The target is a carboxymuconolactone decarboxylase family protein from an unclassified Paenibacillus.

Target sequence: METRFIMGKVFPKGYAAVGNLYKVATESSIEMTLQELMYIRASQINKCAFCIDGHTKKARAYGETEQRIYALSAWEDSNLFTEKEKAALALTESITLINKEQLPDSVYREVEKHFSQEEIAELIMAAIMINTFNRVAIATRLIP

Starting binder sequence: NYLEIILEQYLENPEWIYMLHIEELKEVRDFFIEWIKKPGTSEEDKKKLREGIKKAEKLIKERQ

All structures and binding effects described here are computed predictions, not measurements.

## Variant 1

The first template, meaning the best design so far, is the starting binder, which has no reliable placement on the target. What does I5V-style trimming do alongside changes in a loop and helices 3 and 4, in the combination I5→V + L20→P + E27→R + E62→L?

Result: The variant ranks worse. Its placement is also uncertain, so contacts cannot explain why.

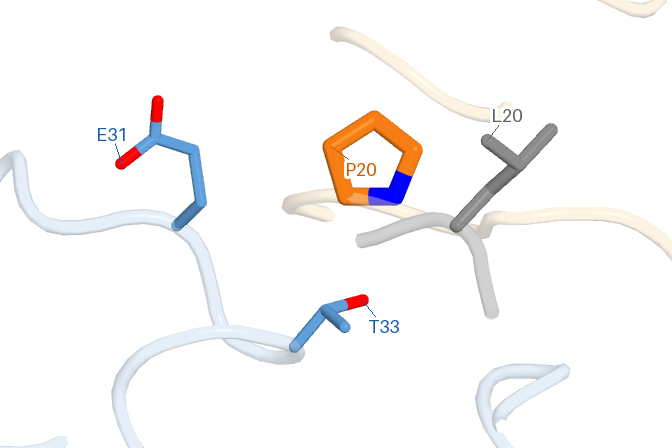
L20→P near target E31 and T33, with the old binder laid onto the new pose, the old side chain gray, the new one orange and target residues blue. Here and below, any dashes link polar atoms that lie close in one sampled model; the text counts only contacts that most of the models share.

## Variant 2

What happens when E15→Q removes a charge from helix 2 of the still unplaced binder?

Result: The mutation is predicted to be tolerated, ranking about level. The pose remains unresolved, and the template stays.

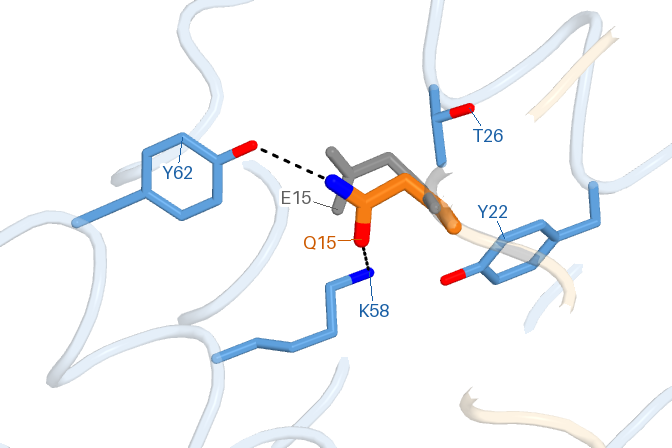
E15→Q with target Y22, T26, K58 and Y62.

## Variant 3

How does E23→D fare, shortening a helix 3 acid with no established partner?

Result: The ranking is essentially unchanged. No dependable pose emerges, and the mutation is left behind.

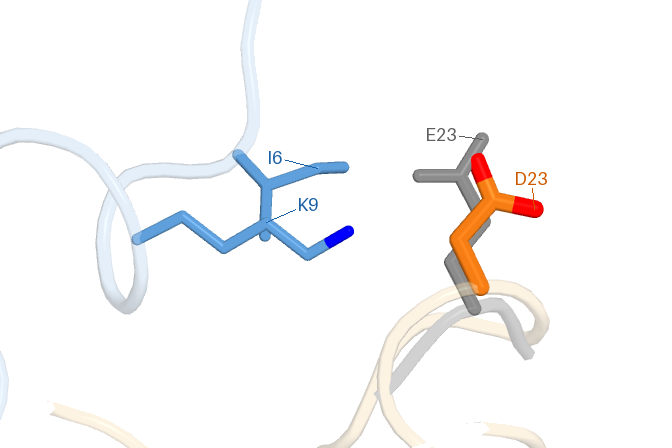
E23→D with target I6 and K9.

## Variant 4

Neither I6 in binder helix 1 nor E15 has assignable contacts. What comes of I6→L + E15→D?

Result: This variant ranks better and becomes the template, now with a defined pose. D15 packs against target K58 and Y62, forming a salt bridge with the first and a hydrogen bond with the second. L6 has no consistent contact. The shorter acid plausibly suits this site, though neither mutation is tested alone.

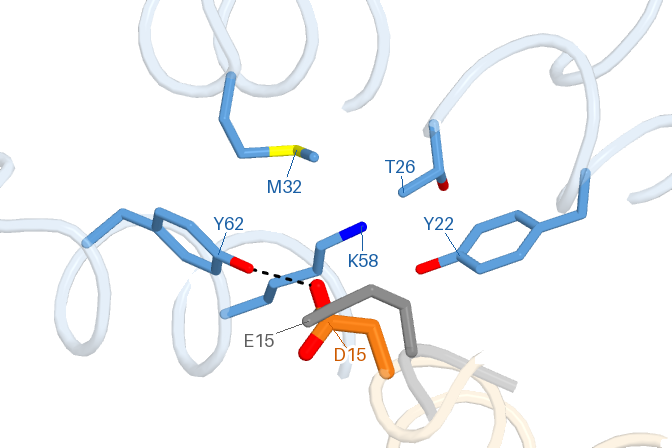
E15→D with target Y22, K58 and Y62.

## Variant 5

Binder D15 holds target K58 and Y62, loop residue H21 lies against target I6 and L142, and E23 touches target I6 and pairs with K9. What is the effect of D15→A + H21→L + E23→I?

Result: The combination is predicted to be severely damaging, and the pose becomes uncertain. Removing two salt bridges at once is a likely cause.

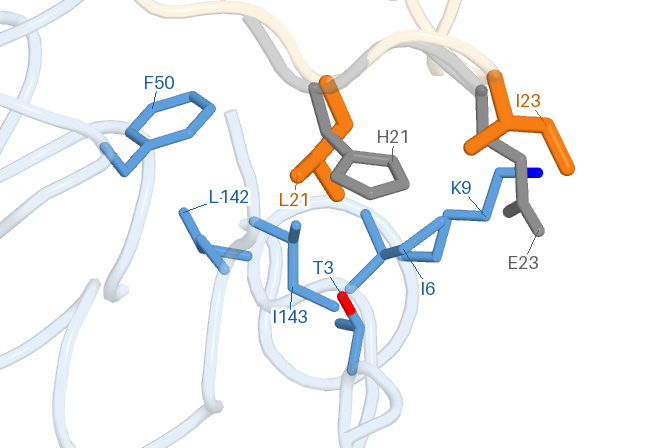
H21→L + E23→I with target I6, K9 and L142.

## Variant 6

E12 in binder helix 1 rests against target K23. How does the charge reversal E12→K rank?

Result: It is inferior by the score, with no reliable pose. Repulsion from K23 may contribute in this template.

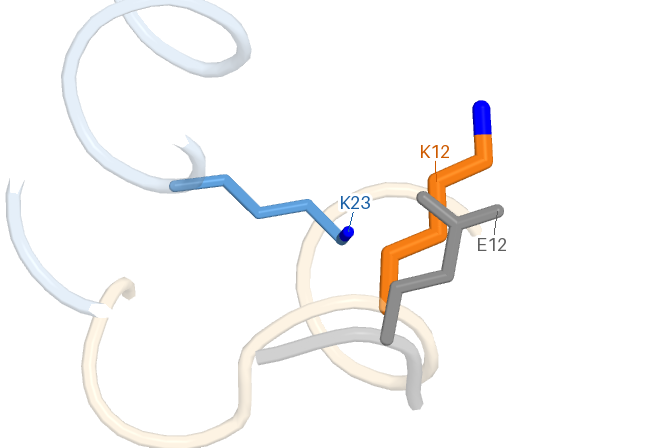
E12→K with target K23.

## Variant 7

Binder Q9 touches target A16 and hydrogen-bonds to its backbone, while D15 engages target K58 and Y62. R63, in helix 4, pairs with target D53, touches P144 and sits near the like-charged K57. What follows from Q9→Y + D15→S + R63→K?

Result: The variant ranks worse and loses its defined placement. Serine cannot keep the salt bridge to K58, which may matter, but all three mutations are candidates.

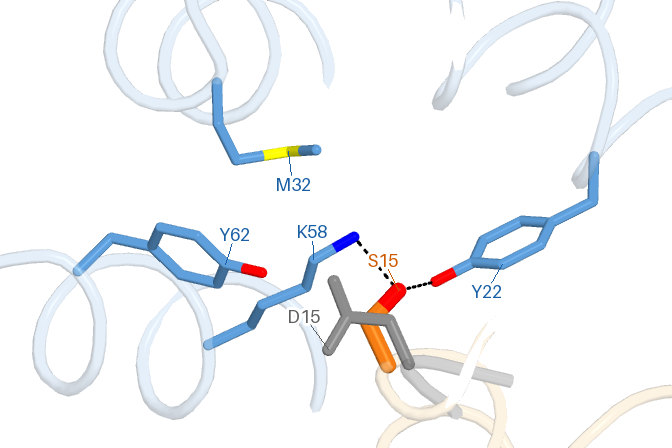
D15→S with target Y22, K58 and Y62.

## Variant 8

E27 in binder helix 3 forms a salt bridge with target K9. What does E27→D do?

Result: The mutation is predicted to be advantageous and joins the template. D27 makes the same salt bridge, so the contacts leave the gain unexplained. A shorter acid may have less flexibility to lose on pairing.

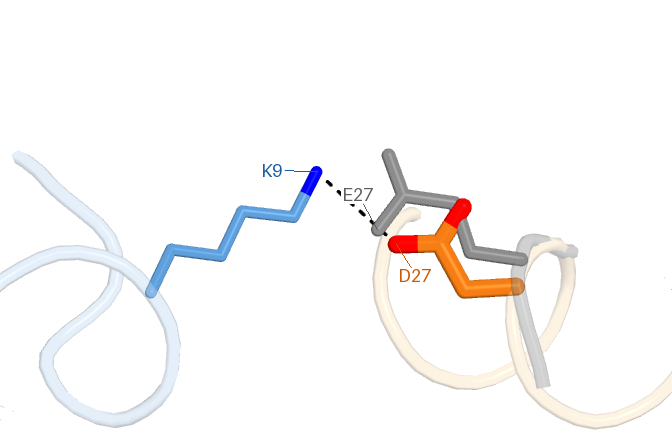
E27→D with target K9.

## Variant 9

Binder Q9, D15 and R63 still meet target A16, K58 and D53, respectively. M19 in helix 2 lies against target Y22, C51, H55 and F133, and its backbone hydrogen-bonds to Y15. How does Q9→R + D15→V + M19→N + R63→Y fare?

Result: It ranks far worse, and no convincing pose remains. Two salt bridges are removed and a small polar side chain replaces methionine in a largely aromatic pocket, all probably costly.

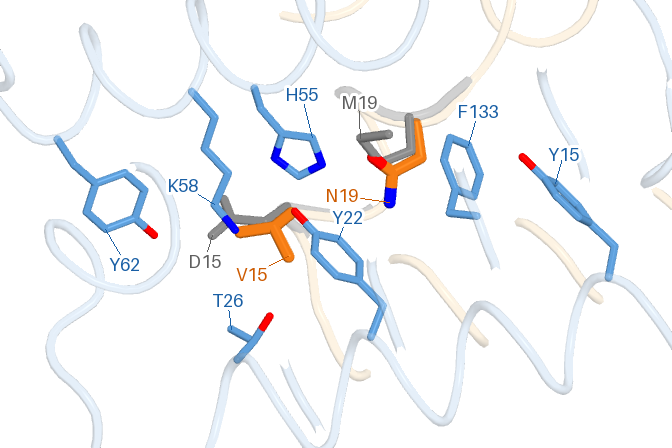
M19→N + D15→V with target Y22, H55, K58, Y62 and F133, the variant laid onto the earlier pose.

## Variant 10

Binder E8 has no regular partner, Q9 touches target A16, and loop residue L20 grazes target F50. What about E8→N + Q9→L + L20→M?

Result: Superior by the score, this becomes the template. L9 packs against target G19, N8 stays free, and M20 only brushes F50. Binder I5 gains target Y15 and A16, and L6 gains Y15, while a few contacts elsewhere lapse. Closer nonpolar packing along helix 1 may explain the gain.

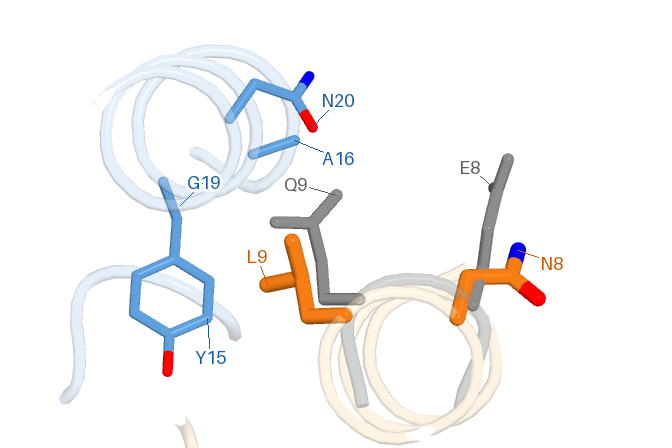
Q9→L + E8→N with target Y15, A16, G19 and N20.

## Variant 11

Binder E12 touches target K23, Y18 in helix 2 lies on target K57 and K58, L49 in helix 4 has no steady partner, and R63 pairs with target D53 near K57 and P144. What does E12→K + Y18→W + L49→A + R63→K bring?

Result: The variant ranks better, and all four mutations carry forward. W18 extends the packing to target A61. K63 keeps the D53 salt bridge without crowding K57 or touching P144, and A49 remains free. K12 still touches K23, so its earlier cost either depends on context or is outweighed. The larger ring and reduced repulsion are plausible contributors.

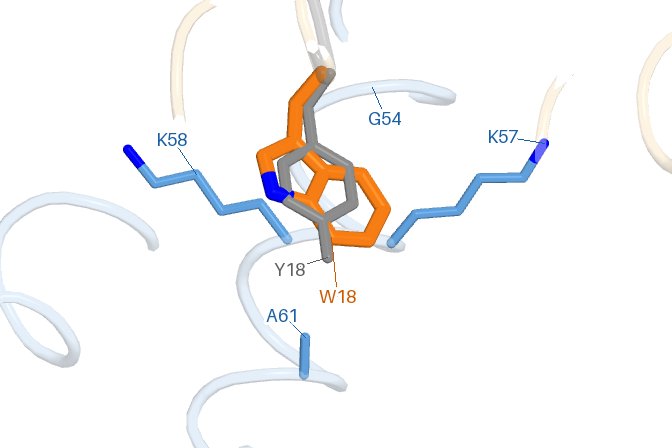
Y18→W with target K57, K58 and A61.

## Variant 12

Binder L9 now touches target Y15 and G19, while M19 sits among target Y22, G54, H55 and F133. How does L9→F + M19→I compare?

Result: It ranks worse. F9 shifts to target A16, G19 and N20, and I19 loses G54. Binder L6 leaves target Y15, and K12 and N13 leave K23. The bulky ring may displace helix 1, or branched isoleucine may fit the pocket less well.

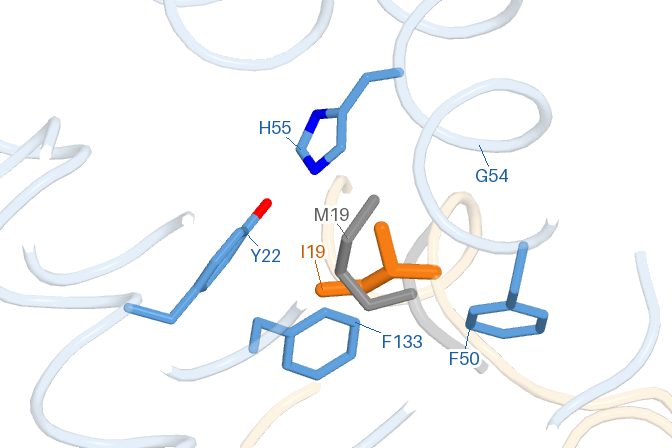
M19→I with target Y22, G54, H55 and F133.

## Variant 13

Binder I5 covers target P12, Y15 and A16, loop residue N13 touches target K23, and K63 pairs with target D53. What happens with I5→L + N13→F + K63→E?

Result: This set is far inferior by the score. L5 keeps the same partners, and F13 touches target Y22, K23 and T26. E63 pairs with target K57 but faces the like-charged D53, and binder D15 loses a backbone hydrogen bond to target Y22. Repulsion and a disturbed anchor at D15 could both contribute.

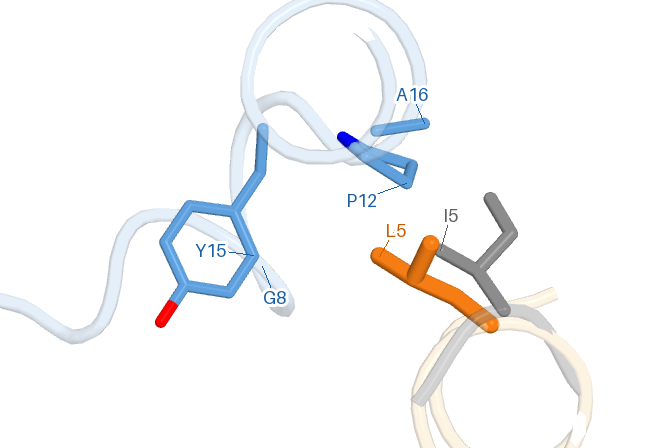
I5→L with target P12, Y15 and A16.

## Variant 14

In binder helix 1, Y2 lies on target G8 and K9, and L6 on target Y15. E24 in helix 3 touches target I6 and hydrogen-bonds to Y15. What does Y2→N + L6→M + E24→L do?

Result: It is predicted to be strongly damaging. N2 moves to target P12, M6 touches P12 and Y15, and L24 touches Y15 without the hydrogen bond. Binder I5 loses target Y15 and A16, and D15 stops packing on Y62, suggesting a less snug fit.

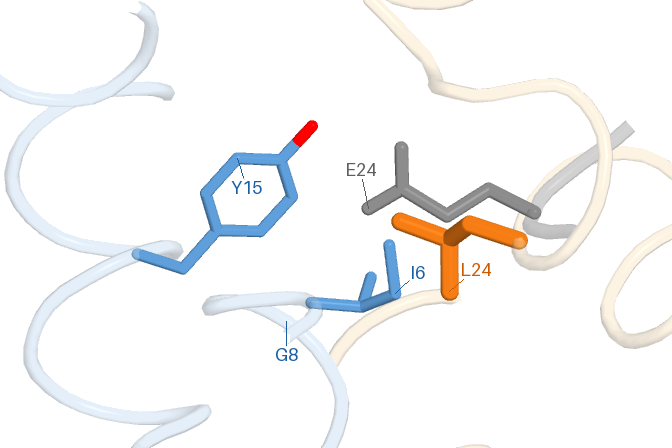
E24→L with target I6, G8 and Y15.

## Variant 15

Binder L6 touches target Y15, W18 spans target K57, K58 and A61, and M20 skims target F50. What comes of the reversions L6→I + W18→Y + M20→L?

Result: The variant ranks much worse. I6 keeps target Y15 and L20 grazes Y15 and F50, but Y18 misses A61. Binder L9 and E24 also stop packing on target Y15. Reduced coverage of both patches is a likely reason.

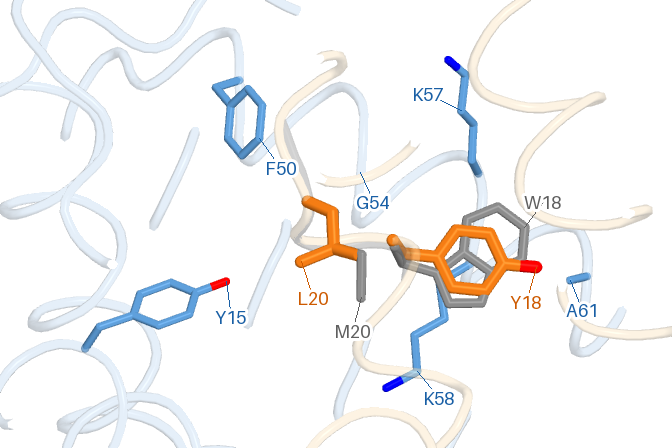
W18→Y + M20→L with target F50, K57, K58 and A61.

## Variant 16

Binder I33 in helix 3, T41 in a loop and K55 in helix 4 make no lasting target contact. How does I33→K + T41→I + K55→M rank?

Result: It ranks better and is kept, though none of the new residues steadily touches the target. Binder Y2 gains target Y15, H21 gains F50, and N13 hydrogen-bonds to T26. The effect is presumably indirect, perhaps through the binder's fold.

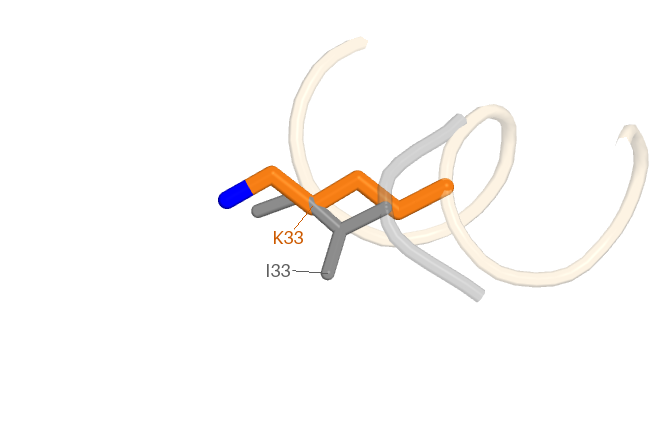
I33→K, with no target residue close enough to draw.

## The final design

Variant 16 is the best overall, ranking far better than the start, with a confidently predicted interface.

Final binder sequence: NYLEILLNLYLKNPDWIWMMHIEELKDVRDFFKEWIKKPGISEEDKKKAREGIKMAEKLIKEKQ

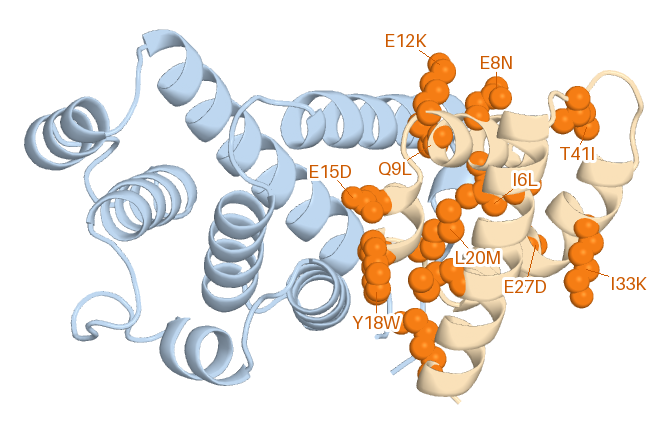
The final complex, with the target pale blue, the binder pale orange and side chains that differ from the start as orange spheres.

## What does this target want from a binder?

The predictions favor a helix 2 with aspartate at position 15 for target K58 and Y62, a broad ring at 18 over target K57, K58 and A61, and methionine at 19 among target Y22, H55 and F133. Binder W16, never varied, packs on target Y15, G19, Y22 and F133.

On helix 1, they favor Y2 with aliphatic I5, L6 and L9 around target Y15. In the loops, binder N13 and H21 hydrogen-bond to target T26 and T3. Acids at binder 23 and 27 meet target K9, with aspartate preferred at 27, and E24 hydrogen-bonds to target Y15. Binder E62 and K63 complement target K57 and D53.

The predictions disfavor removing the acid at binder 15 or 24, replacing M19, shrinking Y2 or W18, and putting an aromatic ring at 9 or an acid at 63. These warnings come from combined mutations, so each individual cost is uncertain.